Researcher: The target is Lj965 prophage protein, from Bacillales: MLLSQNDADELLSMIKKIRETSPINFPKLGKSVQMEATSANETVKFVFDVNRKGTLKVTKVTYQTRYQKSVILLRLDIDGPEHLNPDGTIIPCPHIHVYREGFDDSWAFPLDKEIKTDASDLLQVLSDFLDYNKVVDRPPILYTGGGLFDDHEG

The starting design is a 64-residue minibinder: MKLKFLSGKLFRQRGVLFIKIKVEDEDGEILTYIIPLRDRRWPEEVREAIAANMDRIEWSARNQ

Predicted complex (target, then binder):
């Protein structure tokens, strides 16, 4: 599916609401969770993914936004490999990929230049990622485990 | 009371007020919630922990 940059920019800027009404559990290591979402007028469908599959690292997580279940608009990576951009620059992790017409999600940018968040607090990153996506209606989110290493009180 | 209150912080995103609450259950497991404050879907035991500890809830520096 070819998505024009104007359409992608519109999709990224839309106010969104998550359809799930029950609390969402942050995925355990090795698992993933999806949240279905719509535009405010419910005519456009999105999916938010939180993915911890395929790794032994408790700190590695991918958060992403998909349009029509297939087009990745945003992908935020924590504790993964560095990324080579189409212009040859190397972007360290954590970073966020942003859809560009003709490049899919192959362009990435340092996370701290895009989203004010604490990459060591994985539940807070989810909240900040949803905020970046302009989500205004969402259920409670729950993380189980006192072993979040970003549990610093500072 | 089933849950031991550990900490609570308020913050705002897109005009919505949230509480980030950390509690400990009877087995010693730490539970962290981020909840839109006007949401009625809170577990009752979490709501009770908040109500009993209002004086220990503070604003997060992140959105002051």
């Amino acid at each position: 599916m070819l998505l024009s940059q104007n359409d992608a920019d519109e999709l990224l800027s839309m106010i969104k609401k998550i359809r799930e009404t029950s609390p969402i559990n942050f995925p355990k290591l090795g698992k993933s969770v999806q949240m279905e979402a719509t535009s405010a007028n419910e005519t456009v469908k999105f999916v938010f993914d939180v993915n911890r599959k395929g790794t032994l690292k408790v700190t590695k997580v991918t958060y992403q936004t998909r349009y029509q279940k297939s087009v990745i608009l945003l992908r935020l990576d924590i504790d993964g490999p560095e990324h080579l951009n189409p212009d040859g620059t190397i972007i360290p992790c954590p970073h966020i990929h942003v859809y560009r017409e003709g490049f899919d999600d192959s362009w990435a940018f340092p996370l701290d230049k895009e989203i004010k968040t604490d990459a060591s607090d994985l539940l807070q990153v989810l909240s900040d990622f949803l905020d970046y996506n302009k989500v205004v209606d969402r259920p409670p989110i729950l993380y189980t485990g006192g072993g979040l290493f970003d549990d610093h009180e500072g | 009371m089933k849950l031991k209150f550990l900490s609570g912080k308020l913050f705002r995103q897109r005009g919505v007020l949230f509480i980030k609450i950390k509690v400990e259950d009877e087995d010693g497991e730490i539970l962290t919630y981020i909840i839109p404050l006007r949401d009625r879907r809170w577990p009752e035991e979490v709501r009770e922990a908040i109500a009993a500890n209002m004086d220990r809830i503070e604003w997060s520096a992140r959105n002051q």

How does it sit?

Modeller: All structures and binding outcomes here are computed, not measured. The binder's third strand pairs with the target's edge strand, Thr32 to target Tyr143 and Ile34 to target Ile141. Binder Gln13 and Lys20 make polar contacts around the target helix spanning Leu123 to Asp131.

Researcher: Binder Lys9 has no steady contact, Leu31 touches target Thr144, and Tyr33 target Leu142. Do p.Lys9Arg, p.Leu31Arg and p.Tyr33Trp together hurt binding?

Modeller: No, they are predicted to help, making this the running best. Arg9 hydrogen-bonds to target Gln124, Arg31 meets target Leu142, and Trp33 covers target Pro23 and Pro140 through Leu142. The larger ring plausibly buries more nonpolar surface, though no mutation is isolated.

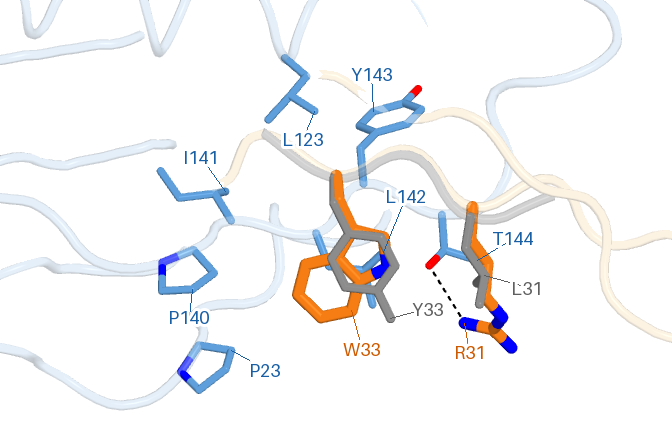
Binder p.Tyr33Trp and p.Leu31Arg near target Pro23, Pro140 and Leu142, with old side chains gray, new ones orange and target residues blue. Throughout, dashed lines are the polar contacts of just the one model drawn; the text follows the consensus of the predictions, so the two can differ.

Researcher: Binder Lys22 salt-bridges target Asp151, and Ile30 bonds to target Gly145 through the backbone. Is p.Lys22Glu with p.Ile30Val an improvement or a regression?

Modeller: A large predicted regression, with no reliable placement. Glutamate may repel the aspartate that lysine attracted.

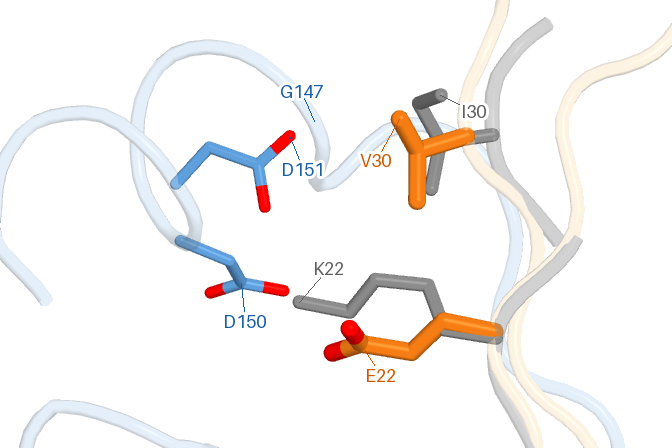
Binder p.Ile30Val and p.Lys22Glu, overlaid on the earlier pose, near target Gly147, Asp150 and Asp151.

Researcher: Binder Trp33, Ile34 and Ile35 line the target's edge strand and Pro140. Might p.Trp33Val, p.Ile34Met and p.Ile35Leu weaken binding?

Modeller: Yes, greatly, in the prediction, and the pose is uncertain. Valine probably cannot cover the tryptophan's patch, though any of them could contribute.

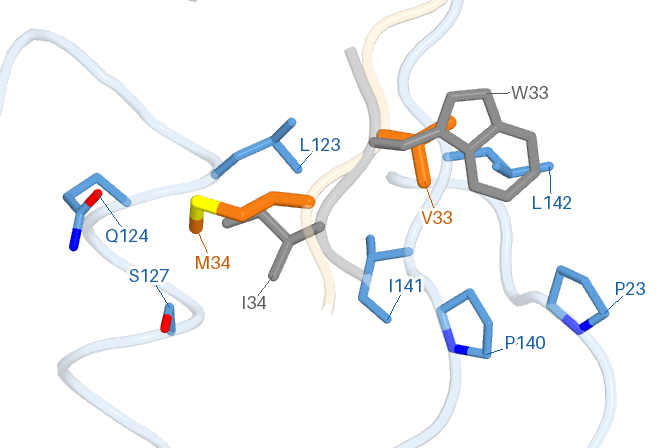
Binder p.Ile34Met and p.Trp33Val near target Pro23, Leu123 and Ile141.

Researcher: Binder Pro36 rests on target Pro139 and Pro140, and Arg41 hydrogen-bonds to target Thr21. Should p.Pro36Val with p.Arg41Asn increase affinity?

Modeller: No; a large decrease is expected, without a dependable pose. Proline's rigidity or arginine's reach may be missed.

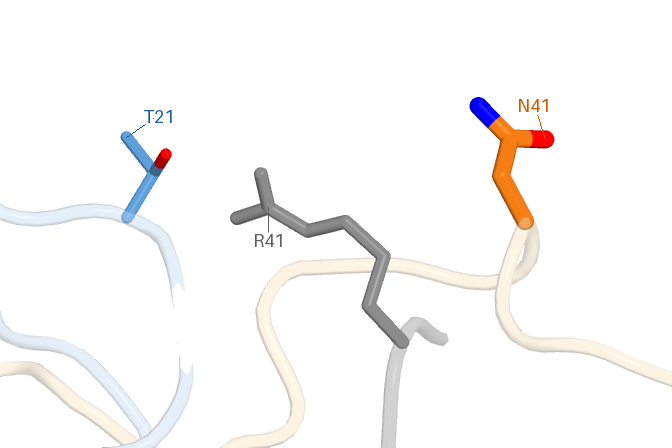
Binder p.Arg41Asn, overlaid on the earlier pose, near target Thr21.

Researcher: Binder Phe11 grazes target Gln124 and Ser127, while Thr32 leans on target Leu123. Do p.Phe11Ser and p.Thr32Ser hurt?

Modeller: Yes, badly; the prediction finds no convincing arrangement. Serine offers less packing and favors strands less, perhaps loosening the sheet.

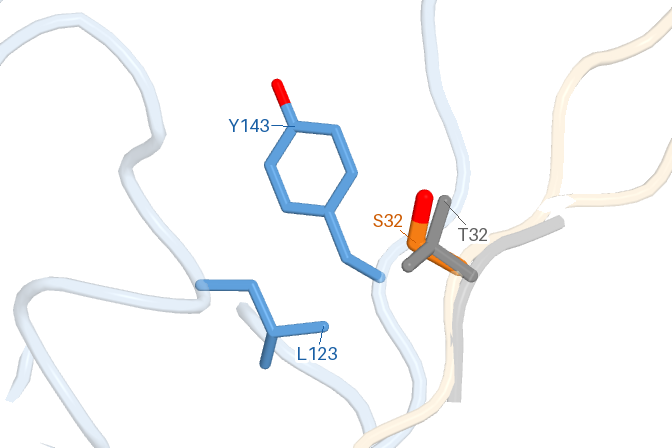
Binder p.Thr32Ser near target Leu123 and Tyr143.

Researcher: Binder Lys20 salt-bridges target Asp121 and hydrogen-bonds to target Gln124. Is p.Lys20Leu an improvement or a regression?

Modeller: A large predicted regression, leaving the placement unresolved. Leucine can make neither bond, so this spot likely needs lysine's charged tip.

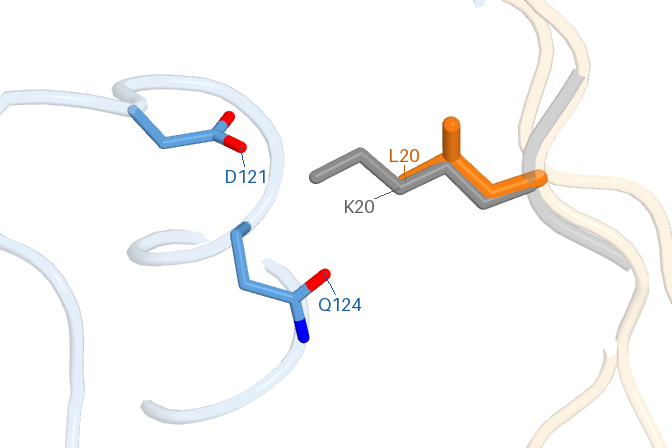
Binder p.Lys20Leu, overlaid on the earlier pose, near target Asp121 and Gln124.

Researcher: Binder Ser60 has no steady target contact. Would p.Ser60Asp make a weaker binder?

Modeller: Yes, a much weaker one is predicted. Asp60 also stays clear. Binder Pro36 loses target Pro139, while binder Arg41 and Trp42 gain contacts, which hardly explains the drop.

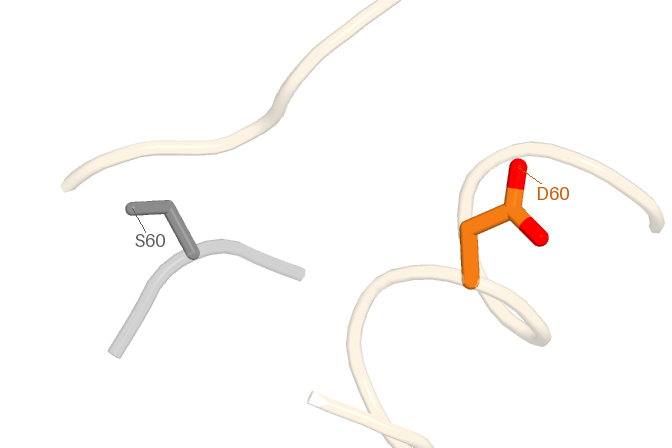
Binder p.Ser60Asp, with the old binder overlaid on the new pose and no target residue close enough to draw.

Researcher: Binder Arg14 salt-bridges target Asp131 and bonds to its backbone, close to target Lys134. Is p.Arg14Leu expected to increase affinity?

Modeller: Yes, an increase is expected, and it becomes the running best. Leu14 nestles against target Asp131, Lys134, Val135 and Val136. Nonpolar packing and relief from like-charge repulsion apparently outweigh the lost bonds.

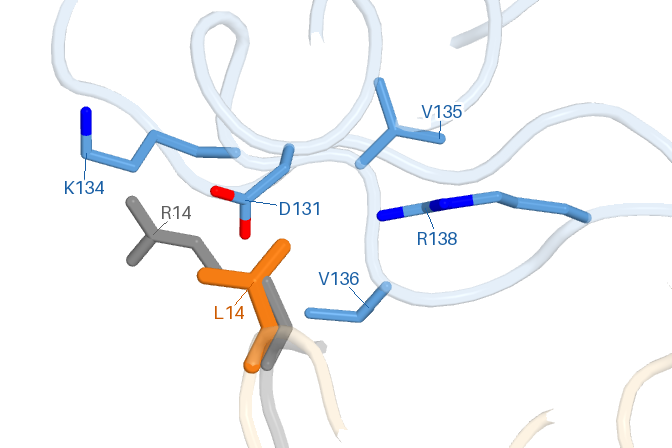
Binder p.Arg14Leu near target Asp131, Lys134, Val135 and Val136.

Researcher: Binder Leu14 sits by those valines, Lys20 by target Asp121, and Thr32 by target Leu123. Do p.Leu14Arg, p.Lys20Leu and p.Thr32Ser hurt?

Modeller: Yes, predicted binding falls steeply, with no trustworthy pose. The first two each look unfavorable from earlier mutants, so serine's share is unclear.

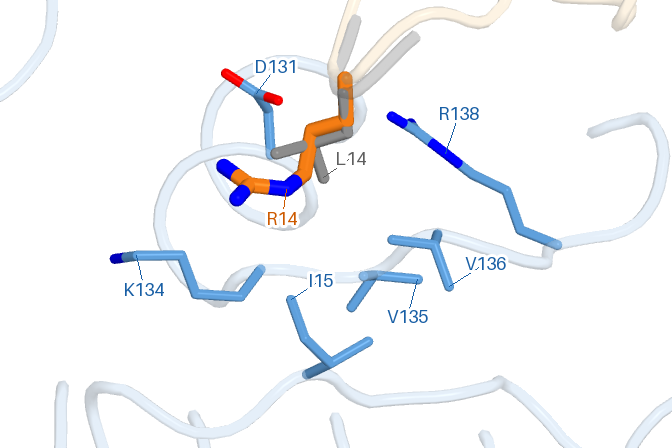
Binder p.Leu14Arg near target Asp131, Lys134 and Val136.

Researcher: Binder Phe18 lies against target Arg138. Is p.Phe18Lys an improvement or a regression?

Modeller: A predicted regression. Lys18 puts positive charge beside that arginine, likely replacing favorable ring packing with repulsion. Binder Ile34 also loses target Gln124.

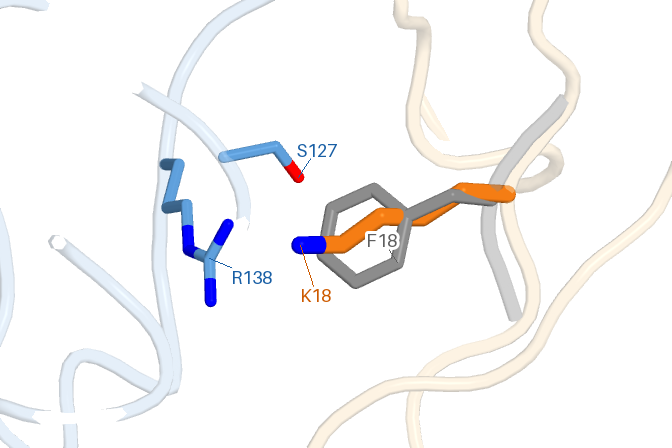
Binder p.Phe18Lys near target Ser127 and Arg138.

Researcher: Alongside that phenylalanine, binder Ile34 contacts target Leu123 and Gln124. Might p.Phe18Tyr with p.Ile34Thr weaken binding?

Modeller: Yes, severely, the prediction says, and no clear pose emerges. Threonine's hydroxyl may suit Leu123 poorly, but tyrosine could share the blame.

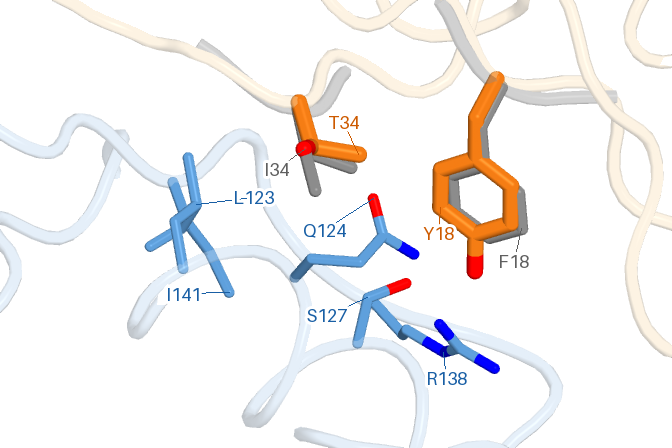
Binder p.Ile34Thr and p.Phe18Tyr, overlaid on the earlier pose, near target Leu123, Gln124 and Arg138.

Researcher: Binder Ile35 touches target Pro140, and Trp42 has no steady contact. Should p.Ile35Met with p.Trp42Ala increase affinity?

Modeller: Yes, an increase is expected, giving a new running best. Both new residues touch target Pro140. Binder Arg41 shifts its backbone-directed hydrogen bond from target Thr21 to Arg138, while binder Lys20 and Ile30 lose hydrogen bonds. Removing bulk may let the loop settle closer, though neither mutation is isolated.

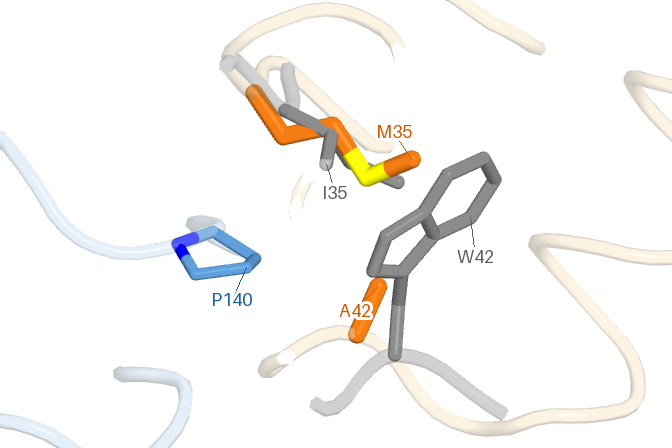
Binder p.Ile35Met and p.Trp42Ala near target Pro140.

Researcher: Binder Leu14 still meets the target valines, and Lys20 target Asp121. Do p.Leu14Arg and p.Lys20Leu hurt here?

Modeller: Yes, the predicted loss is large. Arg14 touches only target Lys134, and Leu20 scarcely reaches the target. Binder Arg9 picks up target Asp121, apparently without compensating.

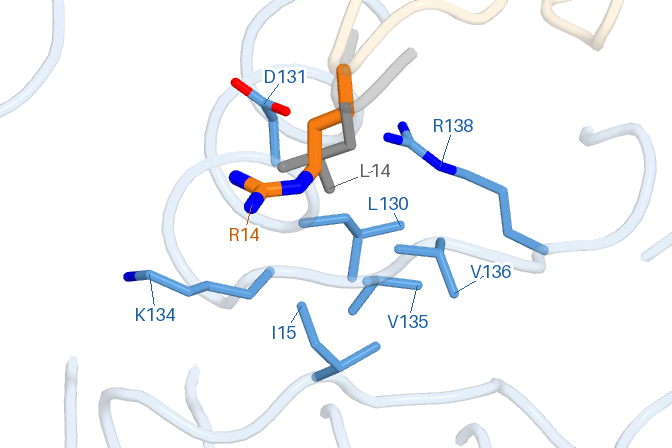
Binder p.Leu14Arg near target Lys134, Val135 and Val136.

Researcher: Binder Phe18 contacts target Arg138, and Met35 target Pro140. Is p.Phe18Trp with p.Met35Ala an improvement or a regression?

Modeller: A large predicted regression. Both keep their partners, but binder Leu14, Arg31 and Trp33 lose packing. The altered sizes may shift the sheet.

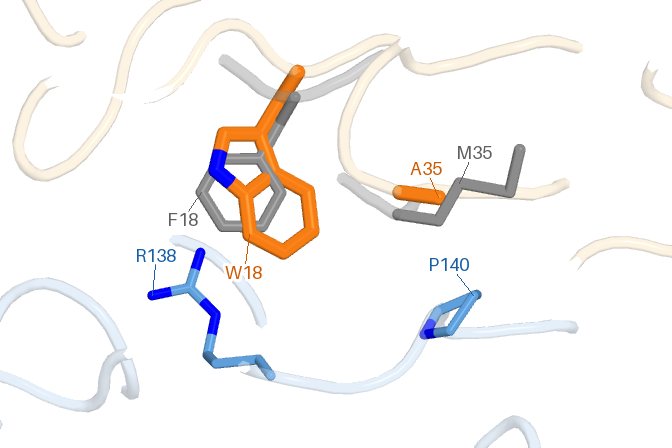
Binder p.Phe18Trp and p.Met35Ala near target Arg138 and Pro140.

Researcher: With binder Leu14 and Lys20 engaged as before and Ser60 free, would p.Leu14Arg, p.Lys20Leu and p.Ser60Asp weaken binding?

Modeller: Yes, weaker binding is predicted. Arg14 regains its bonds to target Asp131, but Leu20 only brushes the target, and binder Arg62 loses its salt bridge to target Asp128. Asp60 makes no steady contact, so why this drop is smaller than without it remains unclear.

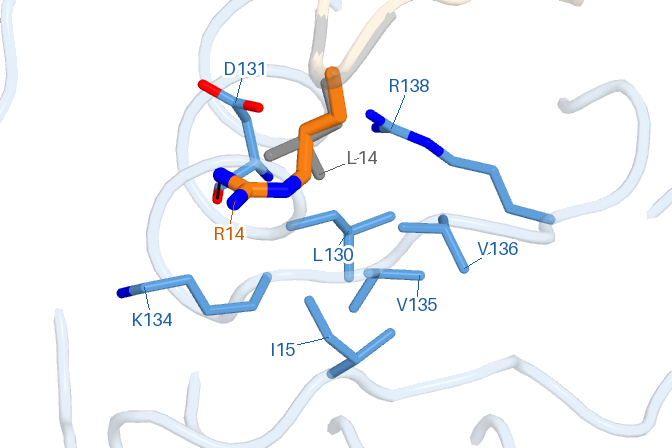
Binder p.Leu14Arg near target Asp131, Lys134 and Val136.

Researcher: Binder Ile19, Glu44 and Ser60 all lack steady target contacts. Should p.Ile19Val, p.Glu44Lys and p.Ser60Asp increase affinity?

Modeller: No; essentially no change is expected, and the running best stays. None gains a contact, and binder Arg62 again loses target Asp128. The effect of Asp60 seems to depend on context.

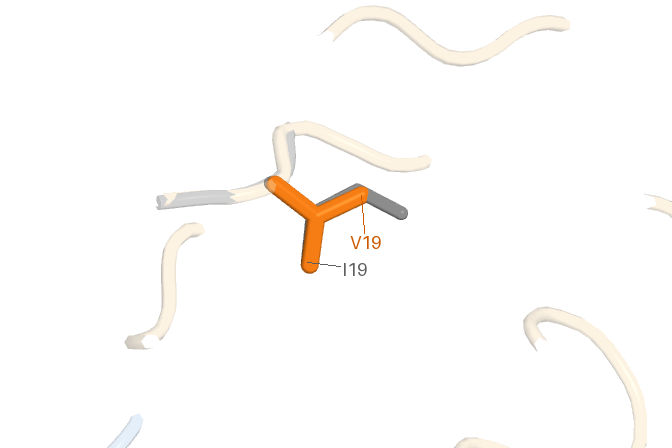
Binder p.Ile19Val, with no target residue close enough to draw.

Researcher: Binder Arg9 hydrogen-bonds to target Gln124, Gln13 to target Ser127, Asp128 and Arg138, and Ile34 sits against the target helix. Do p.Arg9Gln, p.Gln13Lys and p.Ile34Val hurt?

Modeller: Yes, heavily in the prediction, with no credible placement. Lysine cannot accept hydrogen bonds as glutamine does and may repel target Arg138, while the other replacements shorten contacting side chains.

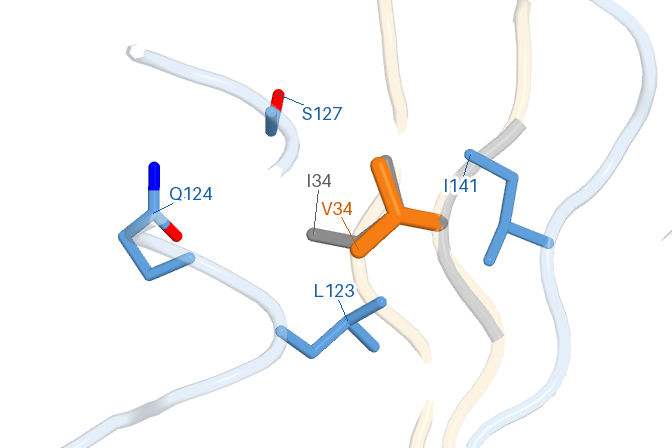
Binder p.Ile34Val near target Leu123, Gln124, Ser127 and Ile141.

Researcher: Which design comes out best?

Modeller: The one carrying p.Lys9Arg, p.Arg14Leu, p.Leu31Arg, p.Tyr33Trp, p.Ile35Met and p.Trp42Ala, predicted to bind far better than the start, with a confident interface: MKLKFLSGRLFRQLGVLFIKIKVEDEDGEIRTWIMPLRDRRAPEEVREAIAANMDRIEWSARNQ

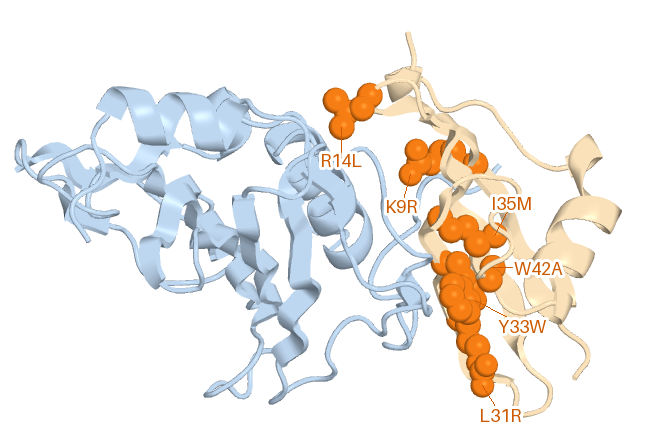
The final complex, target pale blue and binder pale orange, with side chains that differ from the start as orange spheres.

Researcher: What does this target want from a binder?

Modeller: The predictions favor strand pairing through binder Thr32 and Ile34, with nonpolar cover around target Pro140 from Trp33, Met35 and a small Ala42, though these were only changed in groups. Single mutations give firmer evidence: binder position 14 prefers leucine by the target valines, 18 prefers phenylalanine over lysine against target Arg138, and 20 prefers lysine facing target Asp121. Binder Arg9, Gln13 and Arg41 supply further polar contacts.

The predictions disfavor positive charge at binder positions 14 and 18 and losing it at 20. More tentatively, avoid acid at 22 and smaller side chains at 32 through 35.